Engineer: This site on a C40 family peptidase mixes exposed hydrophobic side chains with polar and charged ones, so a binder has to cover the former without stranding the latter away from water.

The target sequence is MNTRALISYAKRYVGIQYRYDNPPIRFDCSSFVRHVFAKQGIRLPRTVLNQATVGMETQTDSLRVADLLFFYVKDKHPTDDIPGHVGIYAGKRQMIHCIPTSNIFLTSIDKPHWRRTFLFARTIYDDS

The starting minibinder, 63 residues long, is MPRRRYSDETRARAWARVFLRENGIDSPEAERRAVAAVLRGLRSGDPRRARERFYRALRRLIQ

The predicted pose of the binder on its target:
């Protein structure tokens, strides 16, 4: 997997210009992740919960570019340990993620909301 | 909100049911197996290995 190409591609979706120019494309957080990885020939599942089971867990002090970051979302699931949101680690303590609907941001994972809701990260491997 | 608000049994049932529903599985036996796998993982002494074990078990149920 070429992680620099993956992140470069994902960054093309960041900002108001993408939303304005491409209104028919409707991403949520996990469909955006799936789309970006598919560009690199890596097939991921559609949903946050299924994406959370792929690859191998890693820690926030060992994050690699293109790791998936998983977060709790208040009131989305019956308990607070079931992932409800996913983003792509972009290096420098930042992630690229989609907030419904089709709002793609480059966000610091050290902001209080994201620190408080973080559950775990997953490193994705491109071979079986 | 504290991550210890729920018992291990409650967490295991919640995780298993959400996972099975998202994969189109409506089977009492699959639910019992999924709950048991998650609960065994949650009760292990190593949280990182716990998640890996029950994720692997859950994926096998949907194959």
């Amino acid at each position: 997997m070429n992680t620099r190409a993956l992140i470069s591609y994902a960054k093309r979706y960041v900002g108001i210009q993408y939303r304005y120019d491409n209104p028919p494309i409707r991403f949520d957080c996990s469909s955006f992740v799936r789309h970006v990885f598919a560009k690199q020939g890596i097939r991921l599942p559609r949903t946050v919960l299924n994406q959370a089971t792929v690859g191998m867990e890693t820690q926030t002090d060992s994050l690699r570019v293109a790791d998936l970051l998983f977060f709790y979302v208040k009131d989305k699931h019956p308990t607070d340990d079931i992932p409800g949101h996913v983003g792509i680690y972009a290096g420098k303590r930042q992630m690229i993620h989609c907030i419904p609907t089709s709002n793609i941001f480059l966000t610091s994972i050290d902001k209080p909301h994201w620190r408080r809701t973080f559950l775990f990260a997953r490193t994705i491997y491109d071979d079986s | 909100m504290p991550r210890r608000r729920y018992s291990d049994e409650t967490r295991a049932r919640a995780w298993a049911r959400v996972f099975l529903r998202e994969n189109g599985i409506d089977s009492p036996e699959a639910e019992r197996r999924a709950v048991a796998a998650v609960l065994r993982g949650l009760r292990s002494g190593d949280p990182r290995r716990a998640r890996e074990r029950f994720y692997r078990a859950l994926r096998r149920l949907i194959q």

Analyst: All structures and changes in binding discussed here are predicted, not measured. The binder's first helix lies across target Leu49 and the loop from Pro78 to Pro83, while its third helix faces target Thr53, Glu57, Phe120 and Arg122. Each mutant is compared with the parent, the best design so far.

Engineer: What does F19L do in the first helix?

Analyst: It scores far below the parent. Binder Phe19 rests against target Leu49, and with leucine there the complex has no reliable modelled arrangement. Hydrophobic character alone seems insufficient.

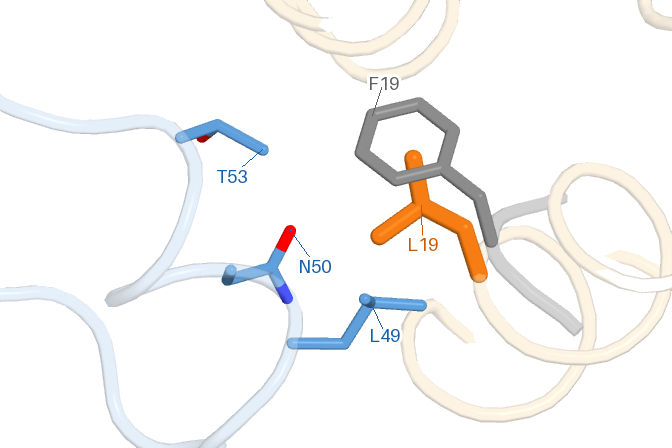
F19L beside target Leu49, Asn50 and Thr53, with the old side chain gray, the new one orange and target residues blue. In every panel, a dashed line is a polar contact in that particular model; some don't hold up in repeat predictions, and the text doesn't count them.

Engineer: And R59N, in the third helix?

Analyst: It is predicted to be harmful. Binder Arg59 lies against target Thr53 and hydrogen-bonds to its backbone. Asparagine keeps that bond, adds another and removes a positive charge near target Arg122, but loses the packing, which may matter more.

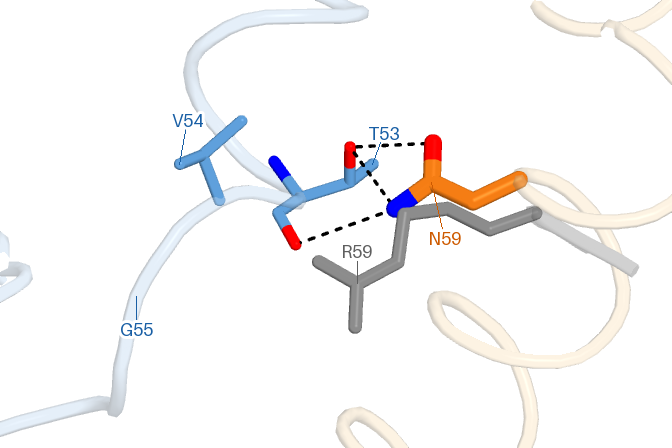
R59N with target Thr53, Val54 and Gly55.

Engineer: How does Y55W fare in that helix?

Analyst: It scores below the parent. Binder Tyr55 sits against target Thr53, Phe120 and Arg122. Tryptophan keeps Thr53 but trades the other two for target Leu49 and Ala52, suggesting that the larger ring fits the original spot poorly.

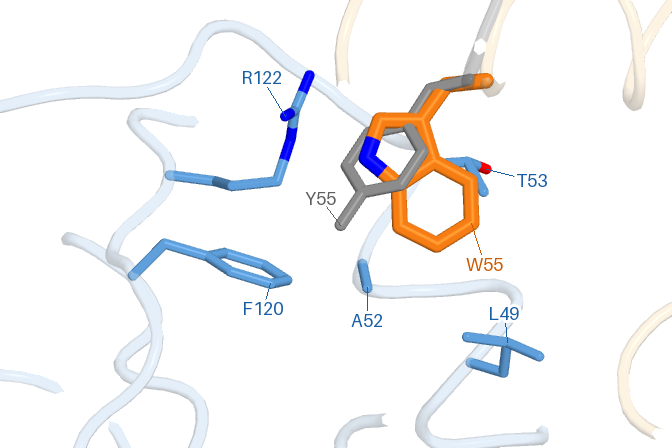
Y55W with target Leu49, Ala52, Thr53, Phe120 and Arg122.

Engineer: What about F19M?

Analyst: It is predicted to destabilize the complex, though less than leucine. Methionine still reaches target Leu49, while binder Arg59 loses its packing against target Thr53. A flexible chain may imitate the ring's reach better than a branched one.

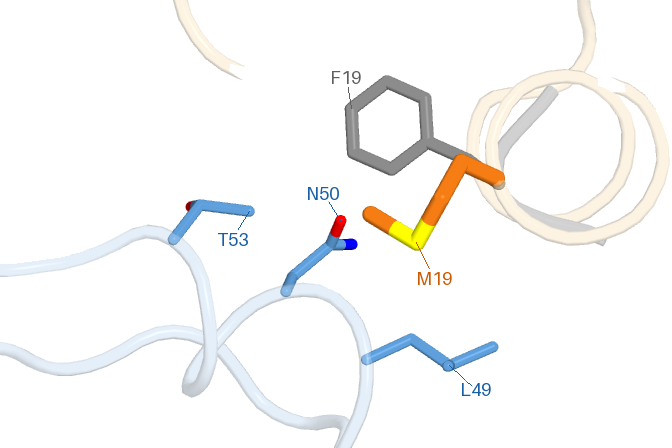
F19M with target Leu49, Asn50 and Thr53.

Engineer: What comes of Y6N/N23Y?

Analyst: This mutant scores far below the parent. Binder Tyr6, in a loop, leans on target Thr79, and binder Asn23 hydrogen-bonds to target Asn50. With both replaced, the binder cannot be placed with confidence, and neither substitution can be blamed alone.

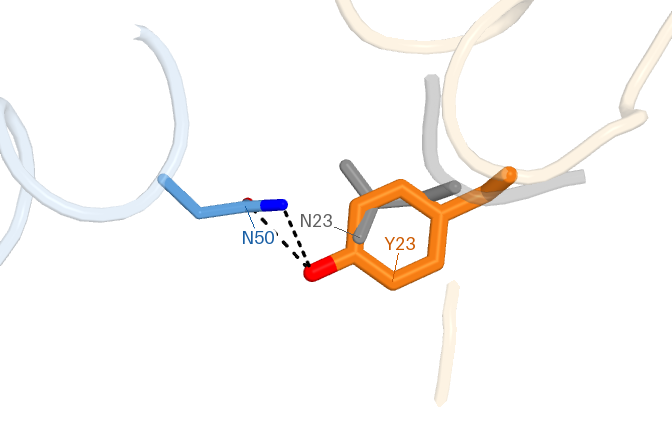
N23Y with target Asn50.

Engineer: And E22G, in the first helix?

Analyst: It is predicted to be very harmful. Binder Glu22 hydrogen-bonds to target Thr47 and lies against Leu49, whereas glycine only grazes target Thr47 and Asn50. Besides removing the side chain, glycine may loosen the helix.

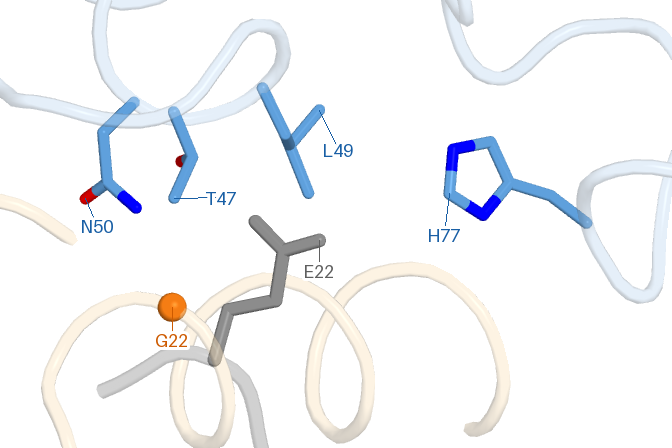
E22G with target Thr47, Leu49, Asn50 and His77.

Engineer: What happens with R11S?

Analyst: Strong destabilization of the complex is predicted. Binder Arg11, in the first helix, forms salt bridges with target Asp80 and Asp81. Short, neutral serine cannot replace them, and binder Tyr6 and Val18 also lose contacts with that target loop.

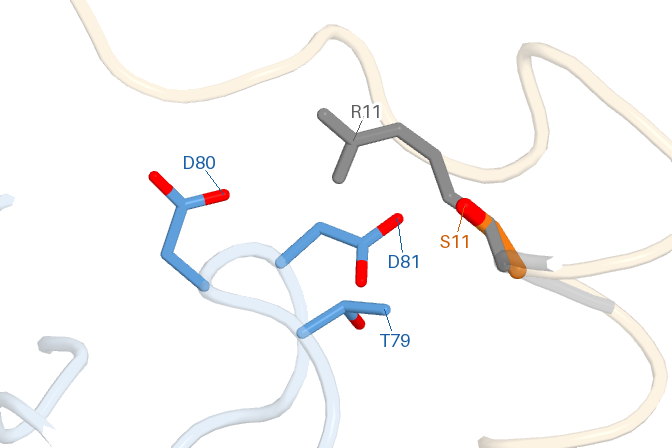
R11S with target Thr79, Asp80 and Asp81.

Engineer: How about P2V, near the N-terminus?

Analyst: It is predicted to be harmless, with no clear gain, so the parent stays. Binder Pro2 merely brushes target Asp80 and valine finds no lasting partner, as fits a peripheral position.

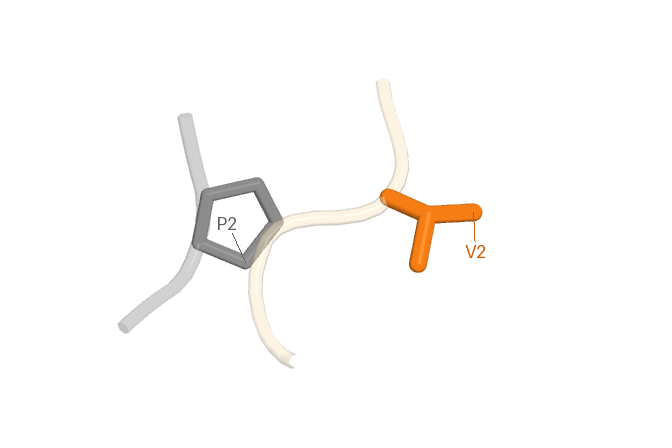
P2V with the old binder superposed on the new pose and no target residue near enough to draw.

Engineer: What does R3E/R59E do?

Analyst: It scores far below the parent. No dependable bound arrangement emerges. Binder Arg3 only skims target Asp80, so losing the hold of binder Arg59 on target Thr53 is a plausible cause, though the pair does not isolate it.

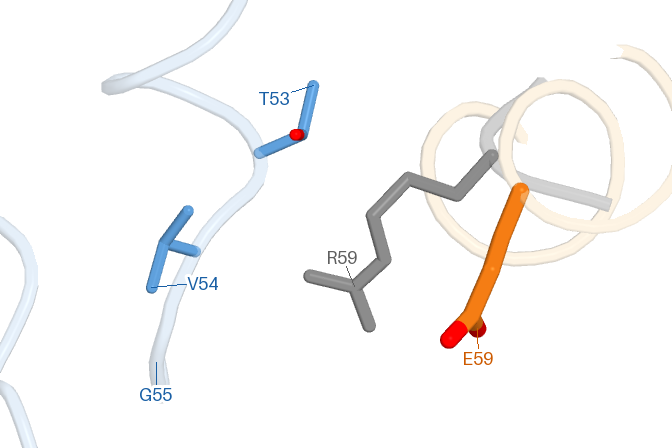
R59E with target Thr53, Val54 and Gly55.

Engineer: And E22R/E52R?

Analyst: The pair is predicted to be very harmful. In the parent, binder Glu22 bonds to target Thr47, and binder Glu52 forms a salt bridge with target Arg122. The mutant's placement is uncertain, perhaps partly because that attraction becomes repulsion.

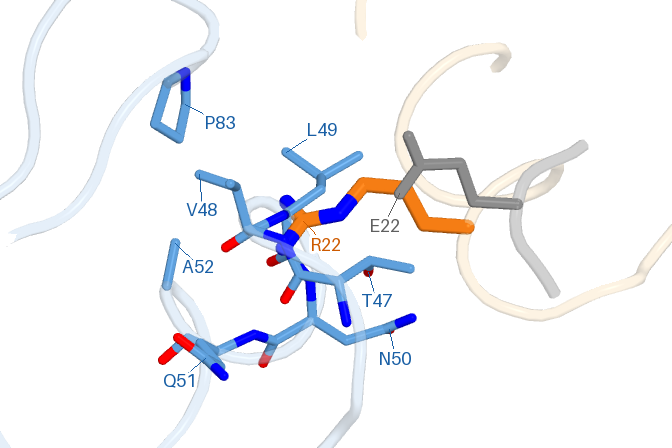
E22R, laid onto the earlier design's pose, with target residues including Thr47, Leu49 and Asn50.

Engineer: What about R3E/Y55F?

Analyst: It scores far above the parent and becomes the new parent. Binder Glu3 makes no persistent contact. Phe55 keeps the tyrosine's partners and adds target Ala52, while binder Trp15 gains a hydrogen bond to target Asp81. Dropping the hydroxyl may spare the cost of burying a polar group, but the credit cannot be divided between the substitutions.

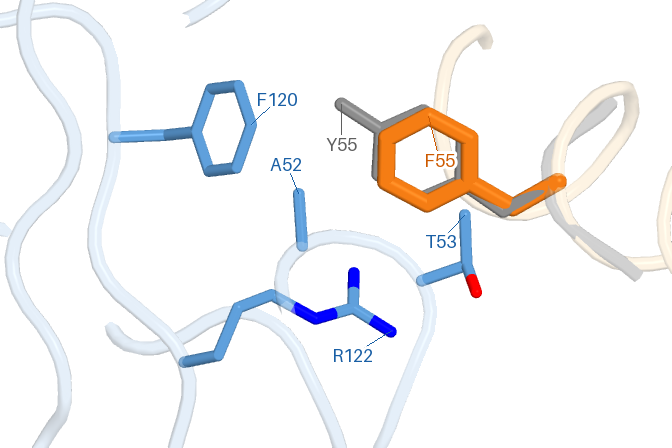
Y55F with target Ala52, Thr53, Phe120 and Arg122.

Engineer: On that parent, how does E22Q/I62F fare?

Analyst: It is predicted to destabilize the complex greatly. Binder Gln22 retains the bond to target Thr47 and adds one to the Leu49 backbone. Binder position 62 loses its faint touch on target Asn50, and binder Tyr6 and Arg11 lose packing against target Asp80 and Asp81. These changes hardly explain so large a drop.

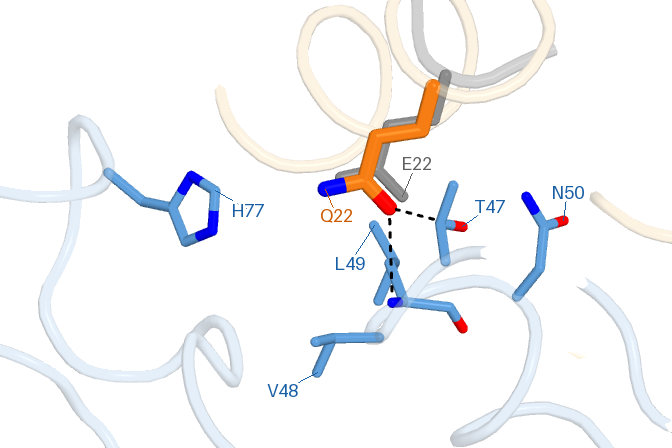
E22Q with target Thr47, Val48, Leu49, Asn50 and His77.

Engineer: And A14V/R48Q?

Analyst: It scores level with the parent and is not kept. Binder Ala14 touches target Pro78 and Thr79, valine only Pro78. Binder Arg48, in a loop, has just marginal contact with target Glu57 and Gln59 to lose. New packing by binder Trp15 and Phe19 may compensate.

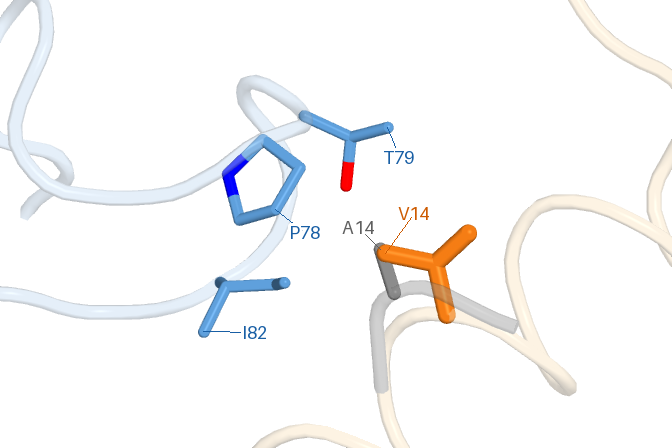
A14V with target Pro78, Thr79 and Ile82.

Engineer: What comes of N23D/R59Y?

Analyst: The mutant scores far below the parent. Binder Asp23 preserves the hydrogen bond to target Asn50, but Tyr59 scarcely meets target Thr53. The lost arginine contacts, the new negative charge, or both could be responsible.

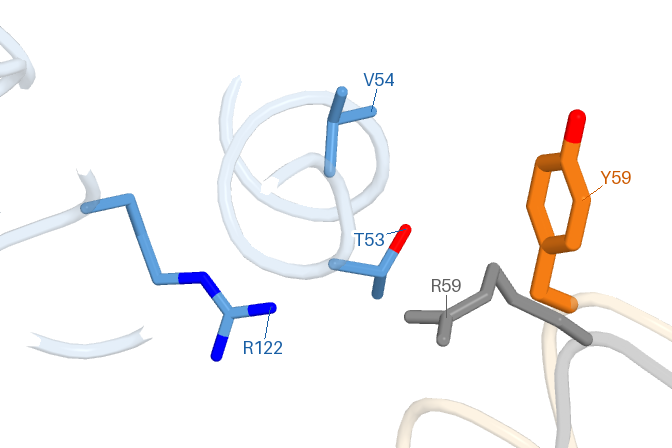
R59Y with target Thr53, Val54 and Arg122.

Engineer: How about W15V/F19Q?

Analyst: Together they are predicted to be very harmful. Binder Trp15 spans target Leu49, Asp81, Ile82 and Pro83, of which valine reaches only Ile82. Binder Gln19 still meets target Leu49 and bonds to its backbone, apparently too little to offset the lost aromatic surface.

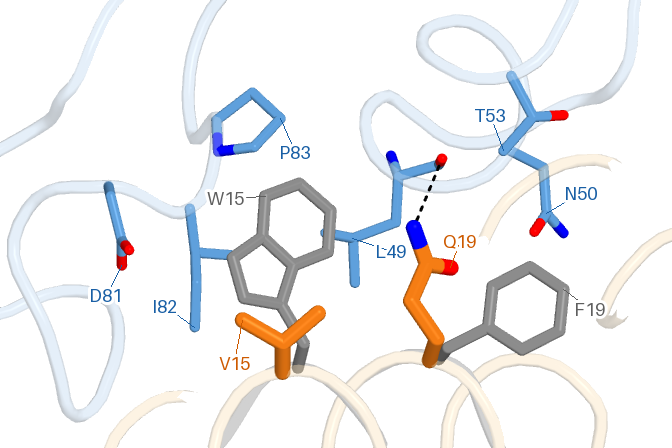
W15V/F19Q with target Leu49, Asn50, Thr53, Asp81, Ile82 and Pro83.

Engineer: What does Y6K/R11Y do?

Analyst: It scores below the parent. Binder Lys6 gives up the tyrosine's contacts with target Thr79 and Asp80. Binder Tyr11 still lies against target Asp81, though without a complementary charge, and binder Trp15 loses its hold on that aspartate.

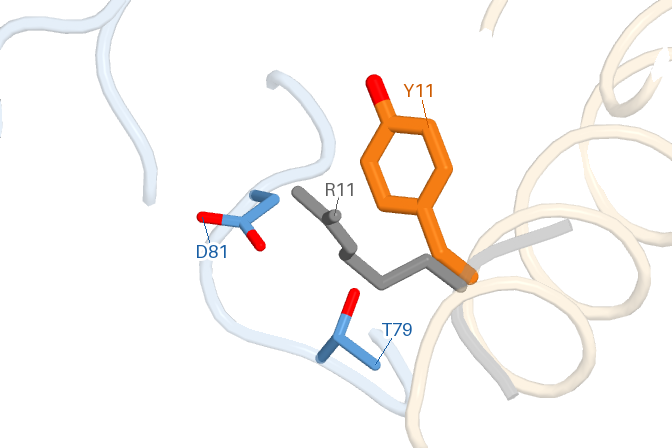
R11Y with target Thr79 and Asp81.

Engineer: And F55L?

Analyst: It is predicted to be helpful and is carried forward. Binder Leu55 keeps only target Thr53 of the ring's partners, while binder Glu22 gains packing and a backbone hydrogen bond at target Leu49. The local contacts do not explain the gain; a smaller side chain may let the first helix settle better.

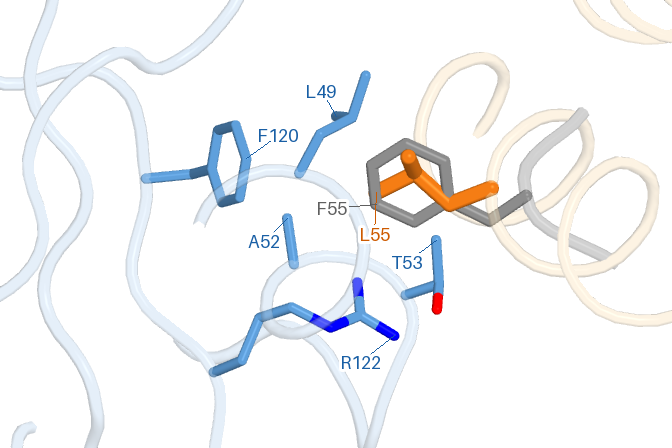
F55L with target Leu49, Ala52, Thr53, Phe120 and Arg122.

Engineer: What happens with E22D/E52Y?

Analyst: The complex is predicted to be destabilized. The shorter binder Asp22 holds target Thr47 but no longer reaches Leu49. Binder Tyr52 rests on target Met56, giving up the glutamate's salt bridge to target Arg122 and its bond to the Glu57 backbone. Either loss could matter.

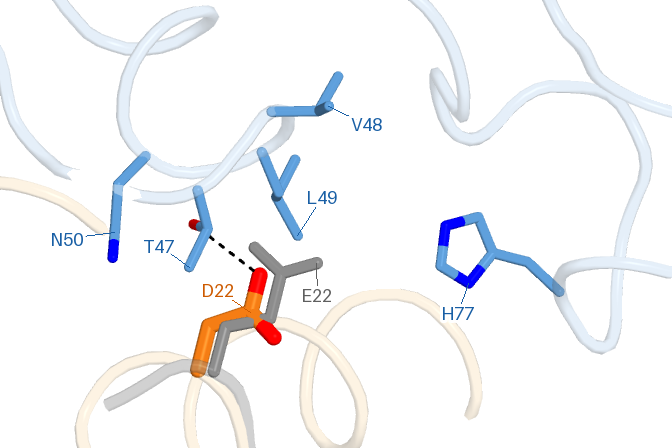
E22D with target Thr47, Val48, Leu49, Asn50 and His77.

Engineer: Which design is best overall?

Analyst: The one carrying R3E/Y55L, which scores far above the start. Its sequence is MPERRYSDETRARAWARVFLRENGIDSPEAERRAVAAVLRGLRSGDPRRARERFLRALRRLIQ

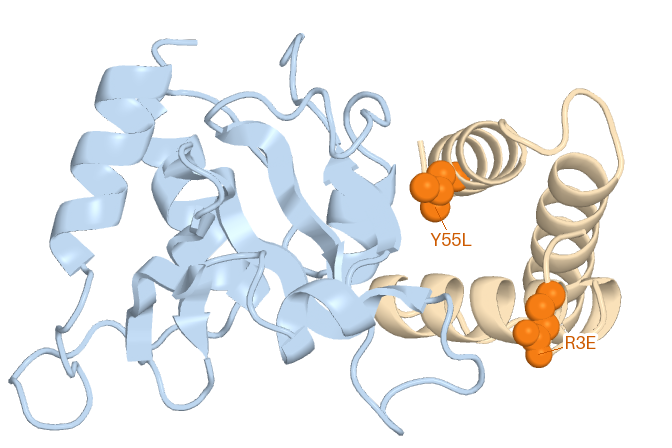
The final complex, with the target pale blue, the binder pale orange and the side chains changed by R3E/Y55L as orange spheres.

Engineer: So what does this target want from a binder?

Analyst: The predictions favor a first helix that covers target Leu49 and Ile82 with Trp15, Val18 and an aromatic Phe19. Around that patch, they favor binder Arg11 facing target Asp80 and Asp81, and a full-length Glu22 reaching target Thr47 and Leu49. Binder Tyr6 against target Thr79 and binder Asn23 bonded to target Asn50 also look worth keeping, although they, like Trp15 and Glu52, are changed only in pairs.

On the third helix, they favor a modest hydrophobic side chain at 55, leucine over phenylalanine, with Arg59 against target Thr53. Binder Arg51 and Glu52 supply salt bridges to target Glu57 and Arg122. They disfavor tryptophan at 55, smaller replacements for the first helix's aromatics, and shortening or reversing the charged side chains at the interface, even where a hydrogen bond survives.